Mutations in a nanobody against a putative pterin-4-alpha-carbinolamine dehydratase

The target was a putative bacterial pterin-4-alpha-carbinolamine dehydratase.

Target sequence: MATFTETQINEHLAGLEGWTTDGVAIEKRFEFDDFKAAFDFMATAAPKIDALDHHPEWTNVYNRVDVRLSSHDVGGVTERDLELAGILDRIATAQ

Starting nanobody, numbered sequentially along the chain: QVQLVESGGGLVQSGDSLRLSCTASGRIFSIIAMGWYRQAPGKRRELVADIFRDGDTLYADSVKGRFTISRDNTKDTVYLQMNSLKPEDTAVYYCNALLGGFGRQYWGKGTQVTVSS

Predicted complex (target, then binder):
Amino acid sequence: MATFTETQINEHLAGLEGWTTDGVAIEKRFEFDDFKAAFDFMATAAPKIDALDHHPEWTNVYNRVDVRLSSHDVGGVTERDLELAGILDRIATAQ
Amino acid sequence: QVQLVESGGGLVQSGDSLRLSCTASGRIFSIIAMGWYRQAPGKRRELVADIFRDGDTLYADSVKGRFTISRDNTKDTVYLQMNSLKPEDTAVYYCNALLGGFGRQYWGKGTQVTVSS
Repeated sequence: MATFTETQINEHLAGLEGWTTDGVAIEKRFEFDDFKAAFDFMATAAPKIDALDHHPEWTNVYNRVDVRLSSHDVGGVTERDLELAGILDRIATAQ
Repeated sequence: QVQLVESGGGLVQSGDSLRLSCTASGRIFSIIAMGWYRQAPGKRRELVADIFRDGDTLYADSVKGRFTISRDNTKDTVYLQMNSLKPEDTAVYYCNALLGGFGRQYWGKGTQVTVSS
């Protein structure tokens, strides 16, 4: 699975809202109304993340979930990172 | 490339039901999720219902218990059964699909649903 260049990553992120890149990962901060909404987001995402077999680096502090997606086995951003980003955006919209 | 065609919208009275359908066609390699969004005049677009490849569904709180999303796995088609319609449900309803590969989203052109009292 090939990694994307930073230019390619930015082209793909144009179709997504709020995601940024440093060339080796993509990141987004999700903010919710309260802790329960943030936790419900993570809990809803977990089985889909497991089914995809592609786990994010993420941190929850109160109403925020900071997400970092990268493909460690190849040292960069792949299509799997972009797919998971899309899934997380849809789940967040439902909260 | 990929096209989404909605159908089933129309004018109905409060309390009536409608069933929307959306069929995806074109060069489809994988569909991760399909769903419905709606936009009323002067309001932002909002999620109505979503169904994921694994069969899980999500609903906006405002439609829970009244709307049901389902999928025909053989046709790349998703349905929205809308029961107990209210004037507040009046909006343009858009189909959306999230495809695999690059996380690309595709939107239909929308179908109008109007609920009169």

All structures and changes in binding were predicted by computer, and none was measured.

The first design, I32L+F52W, ranked better than the starting nanobody and became the template for further mutation. In CDR1, leucine lay against target E83 and I87, as isoleucine had. In CDR2, phenylalanine had packed against only target K48, whereas the larger tryptophan also reached I87, R90 and I91, probably burying more nonpolar surface.

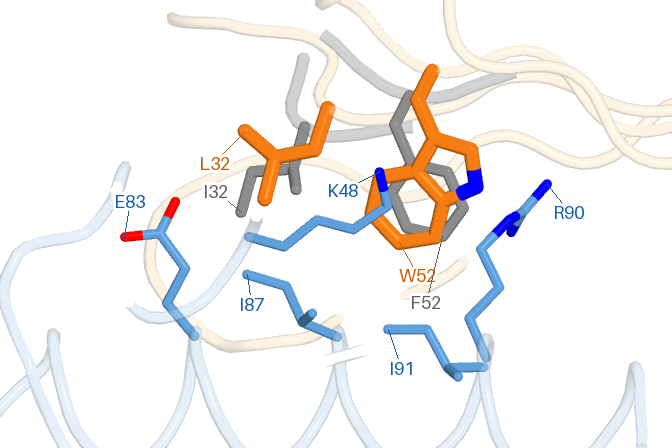
I32L+F52W beside target K48, E83, I87, R90 and I91, with old side chains gray, new ones orange and target residues blue. Each close-up shows one of several predicted models, with close polar atoms joined by dashes; the text counts only contacts that most of the models share.

L58R+L98G scored far below the template. L98 in CDR3 had rested on target G86, I87 and R90, while L58 only grazed target A94. The mutant could not be placed reliably. Losing the L98 side chain was a plausible cause, though the added charge may also have mattered.

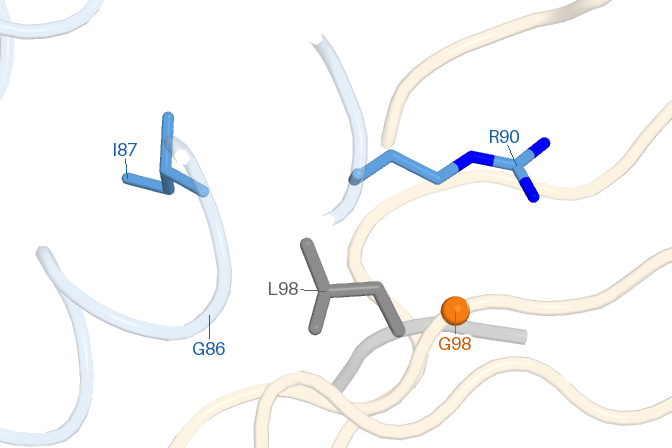
L98G with target G86, I87 and R90.

With G101E, predicted binding was stronger, and the mutation was kept. The glycine backbone had hydrogen-bonded to target E83, whereas the glutamate merely brushed target E79, another acid. These contacts did not explain the gain.

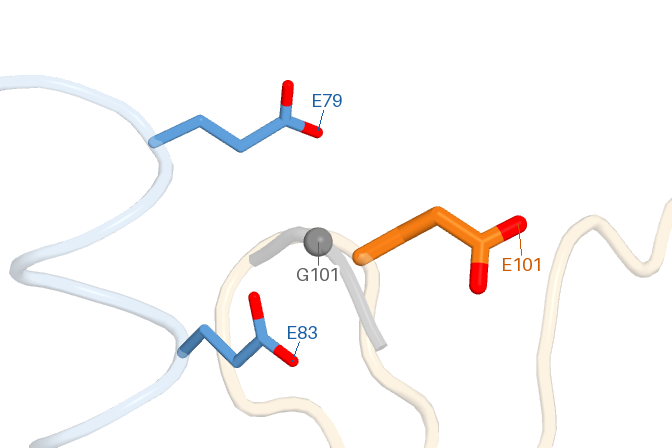
G101E near target E79 and E83.

W52R+E101N ranked far worse and was dropped. No dependable binding geometry emerged. Arginine would have replaced a broad aromatic surface with a positive charge near target K48 and R90, a likely mismatch, but its effect could not be separated from that of E101N.

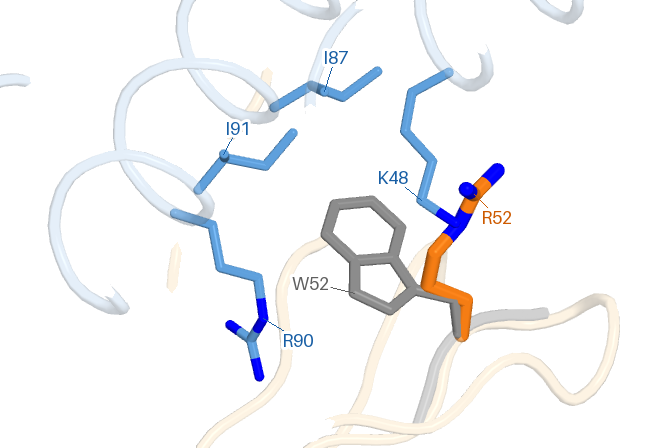
W52R overlaid on the template's pose, with target K48, I87, R90 and I91.

The single reversion W52F weakened predicted binding, so tryptophan stayed. Phenylalanine still met target K48, R90 and I91 but fell short of I87, and binder Q105 lost a hydrogen bond to R90. This comparison isolated the value of W52 and suggested that the reach of its second ring mattered.

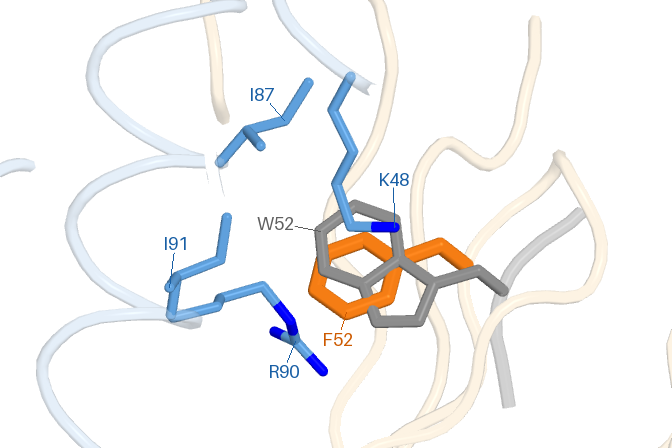
W52F against target K48, I87, R90 and I91.

The modelled interface improved with F29S+D50N+L58F+F102Y, and all four mutations entered the template. At position 50, a salt bridge to target R90 gave way to a hydrogen bond and packing, and binder Y37 also gained a hydrogen bond to that arginine. F58 sat more fully on target A94 than leucine had. Y102 covered the same target residues as phenylalanine (F4, H12, E79 and L82), while position 29 made no persistent contact before or after. No one mutation could be credited.

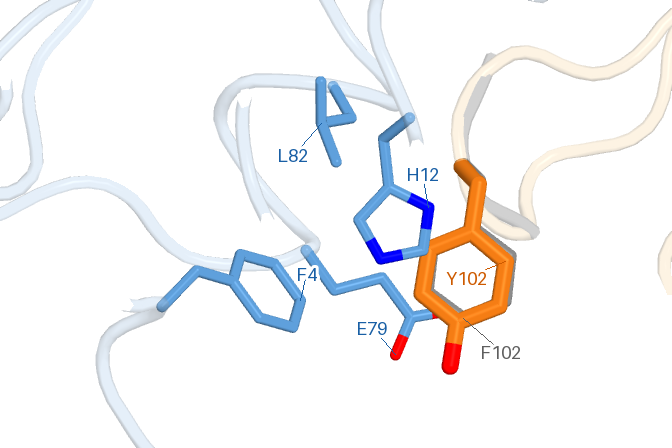
F102Y among target F4, H12, E79 and L82.

R104N+Q105W scored far below this new template. Binder R104 had lightly touched target H12, and Q105 had hydrogen-bonded to target R90. The mutant's placement was too uncertain to show new contacts, but exchanging a polar partner of R90 for a bulky ring may have been costly.

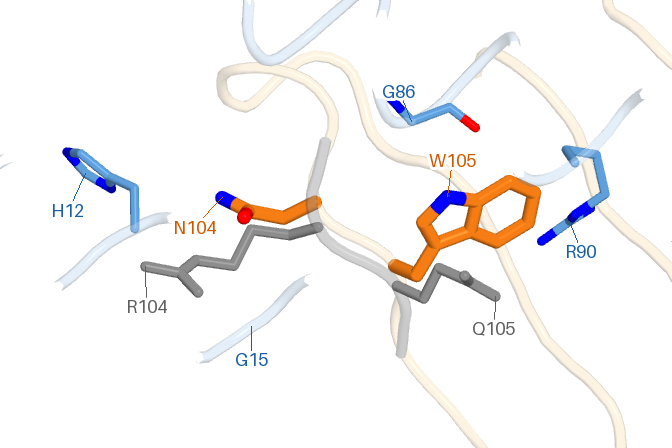
R104N+Q105W overlaid on the template's pose, with target H12, G15, G86 and R90.

Predicted binding was also much weaker with F58W+N96P, which was set aside. W58 remained on target A94 and added a hydrogen bond to its backbone. Position 96 still bonded to target R90, though through the proline's backbone. Proline removes the side-chain amide and may have strained the strand entering CDR3, but the contacts alone did not account for so large a loss.

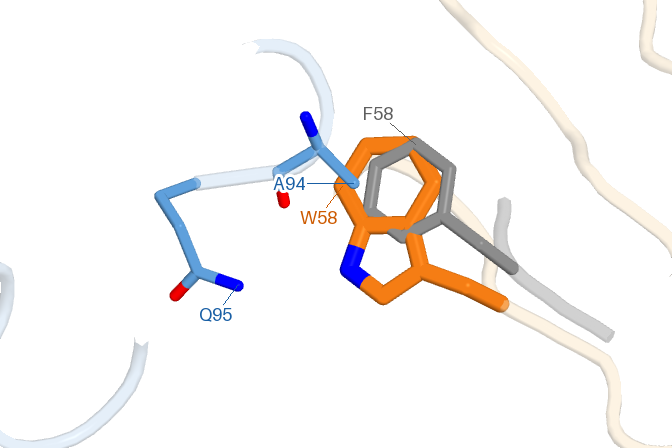
F58W beside target A94 and Q95.

W52F+F58Y ranked worse than the template. Y58 kept the contact with target A94 and extended to Q95, while F52 again failed to reach target I87. The result agreed with the earlier single reversion and said little about tyrosine at 58.

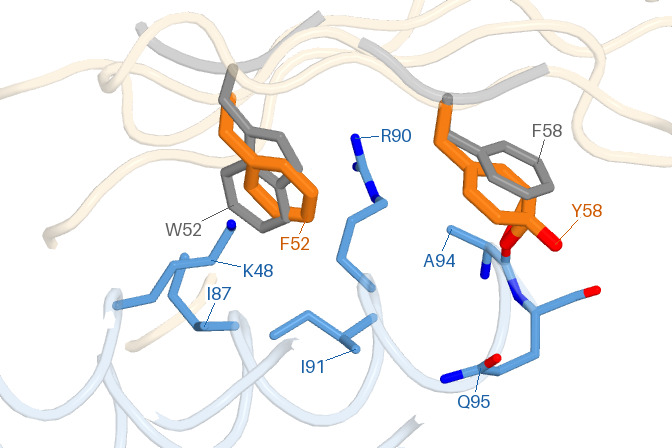
W52F+F58Y with target K48, I87, R90, I91, A94 and Q95.

With N50S+Y102W, the modelled interface deteriorated sharply, and neither mutation was kept. The shorter serine hydrogen-bonded to target R90 but no longer packed against it, and binder Y37 lost its bond to R90. W102 retained target F4, H12 and E79 but lost L82, suggesting that a larger ring fitted this patch less well.

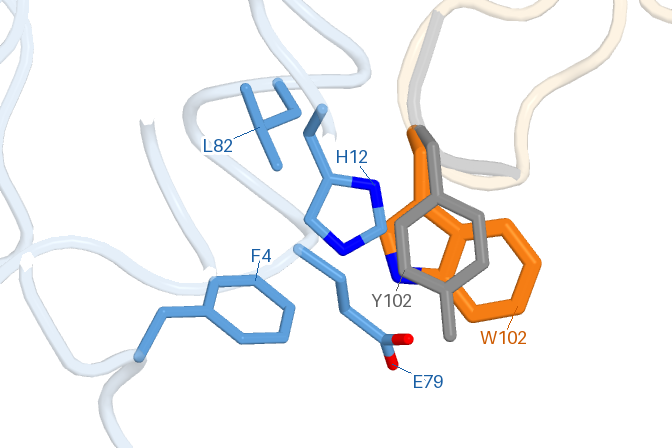
Y102W among target F4, H12, E79 and L82.

N50D+F58L+E101Y+Y102F scored far below the template. D50 restored the salt bridge to target R90, while the bond from binder Y37 disappeared. L58 and Y101 only skimmed target A94 and E79, respectively, and F102 kept the contacts of tyrosine. Three of these mutations reversed earlier ones, and the recovered charge pair evidently did not offset the combined cost.

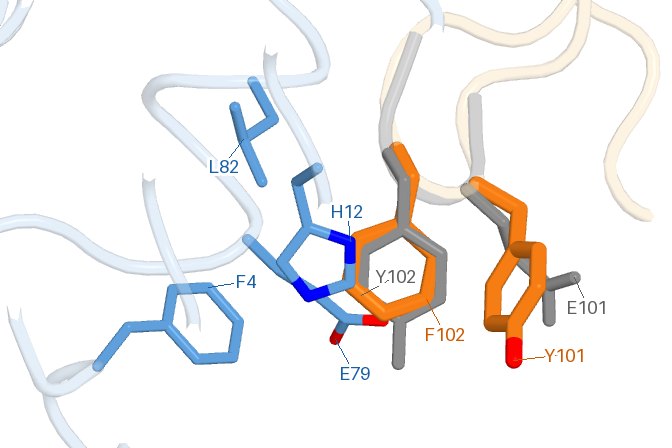
E101Y+Y102F with target F4, H12, E79 and L82.

G100Y alone made predicted binding much weaker and was discarded. Glycine had sat at the edge of target E83. Tyrosine instead lay against target D40, A94 and Q95, hydrogen-bonding to Q95, and binder D54 lost its salt bridge to target K48. Such different partners implied that the binder had shifted, perhaps because the ring did not fit the original site.

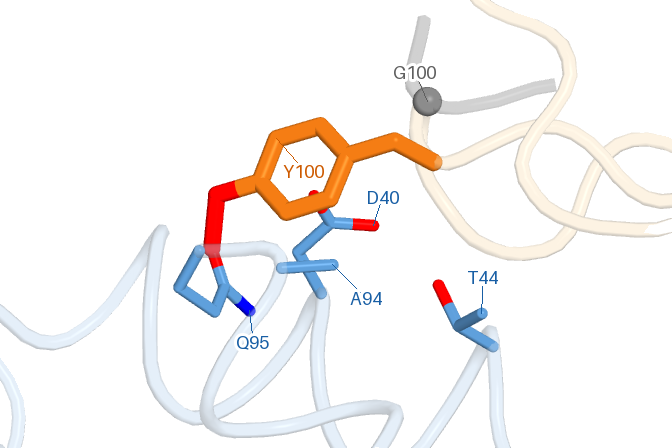
G100Y with target D40, T44, A94 and Q95, the template overlaid on the mutant's pose.

G35A+G100S ranked better and became the template. Serine packed against target E83, which glycine had scarcely reached. Position 35 remained in marginal contact with target R90, and binder Y37 lost its hydrogen bond to that residue, so this bond appeared dispensable. A small side chain at 100 may have filled a gap, although alanine could also have contributed.

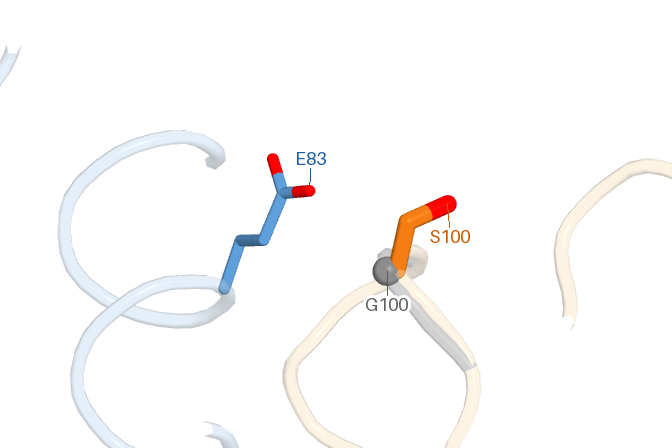
G100S beside target E83.

N50D+F58I+Y102F+R104K scored below that template. D50 both packed against target R90 and formed a salt bridge with it, and I58 and F102 preserved their predecessors' contacts. K104 gave up arginine's glancing contacts with target E11, H12 and G15, and binder L47 lost target T93. These modest changes singled out no cause.

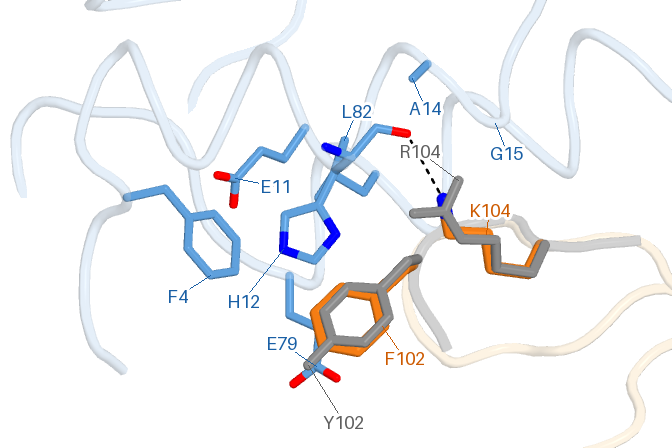
Y102F+R104K with target F4, E11, H12, A14, G15, E79 and L82.

For L98W+Y102F, predicted binding was far weaker, leaving the template unchanged. L98 had fitted against target G86 and R90, and the mutant had no reliable pose. Since F102 had been accommodated in several earlier designs, crowding by W98 against the target helix seemed the likelier explanation.

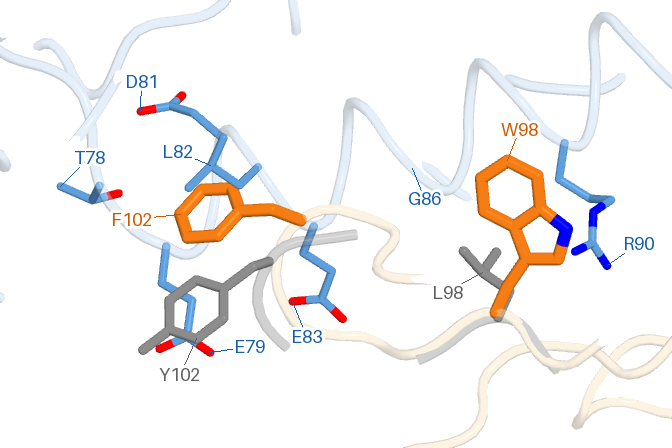
L98W+Y102F overlaid on the template's pose, with target E79, L82, E83, G86 and R90.

The modelled interface deteriorated greatly with A35G+L98E, which was not retained. E98 kept leucine's contacts with target G86 and R90, adding a salt bridge to R90 and a hydrogen bond to the I87 backbone. However, binder Q105 lost its bond to R90, and binder L47 lost target T93. Burying a carboxylate may have cost more than the new bonds returned, though A35G was not tested separately.

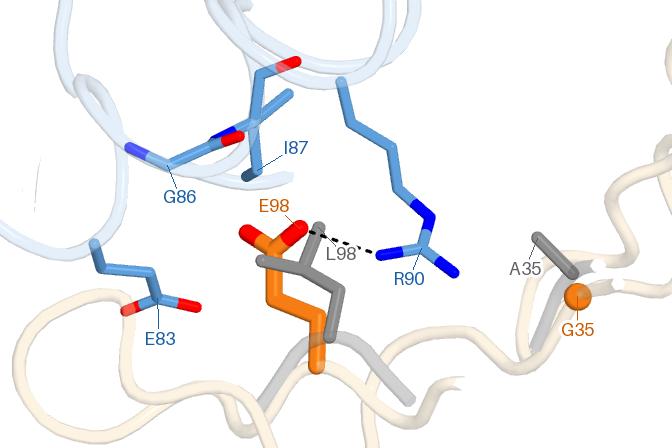
A35G+L98E with target E83, G86, I87 and R90.

L32F+N50I ranked far worse than the template. F32 held on to target I87 but lost E83, while I50 packed against target R90 without asparagine's hydrogen bond. Binder Y102 also slipped off target L82. Either a poorly fitting ring or the missing polar partner for R90 could have been responsible.

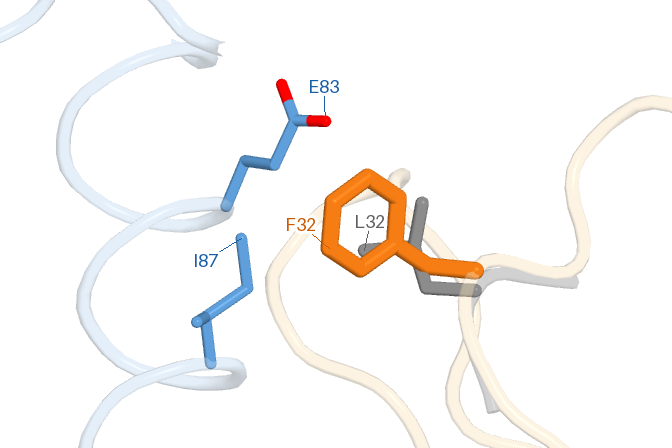
L32F beside target E83 and I87.

The best design overall was therefore the template established by G35A+G100S. It carried F29S+I32L+G35A+D50N+F52W+L58F+G100S+G101E+F102Y, ranked far better than the starting nanobody and had a confidently predicted interface.

Final sequence: QVQLVESGGGLVQSGDSLRLSCTASGRISSILAMAWYRQAPGKRRELVANIWRDGDTFYADSVKGRFTISRDNTKDTVYLQMNSLKPEDTAVYYCNALLSEYGRQYWGKGTQVTVSS

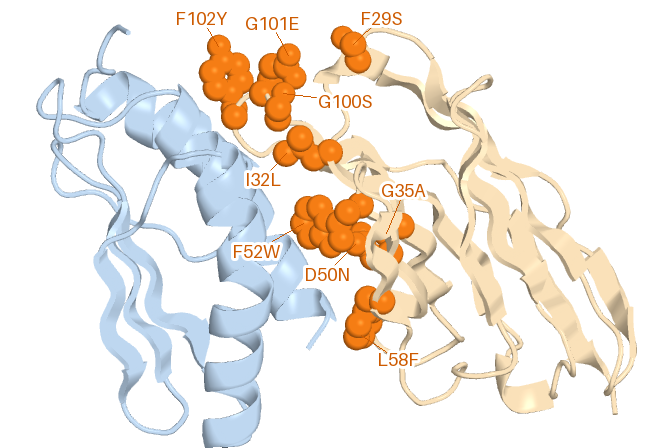
The final complex, with the target pale blue, the binder pale orange and side chains that differ from the start as orange spheres.

The predictions favored a binder that covered the target helix from E79 to A94 and surrounded its R90 with neutral hydrogen-bonding partners (N50, N96 and Q105) and nonpolar surface (W52 and L98). Tryptophan at 52 and glutamate at 101 were each supported by a single mutation, although only the tryptophan had an evident structural explanation. Evidence from combined mutations pointed to leucine at 32 against target E83 and I87, phenylalanine at 58 on target A94, a small residue at 100 beside target E83, and tyrosine at 102 over target F4, H12, E79 and L82. Binder D54 and D56 supplied negative charge for target K48, and framework L47 covered target T93 and A94.

The predictions disfavored a smaller ring at 52 and a bulky one at 100. Designs also ranked worse whenever they replaced N50, N96, L98 or Q105, or enlarged position 32 or 102 beyond its final size, though always alongside other mutations. No design that added a salt bridge to target R90 scored above its template, so close fit and neutral polar contacts appeared to serve this arginine better than an opposite charge.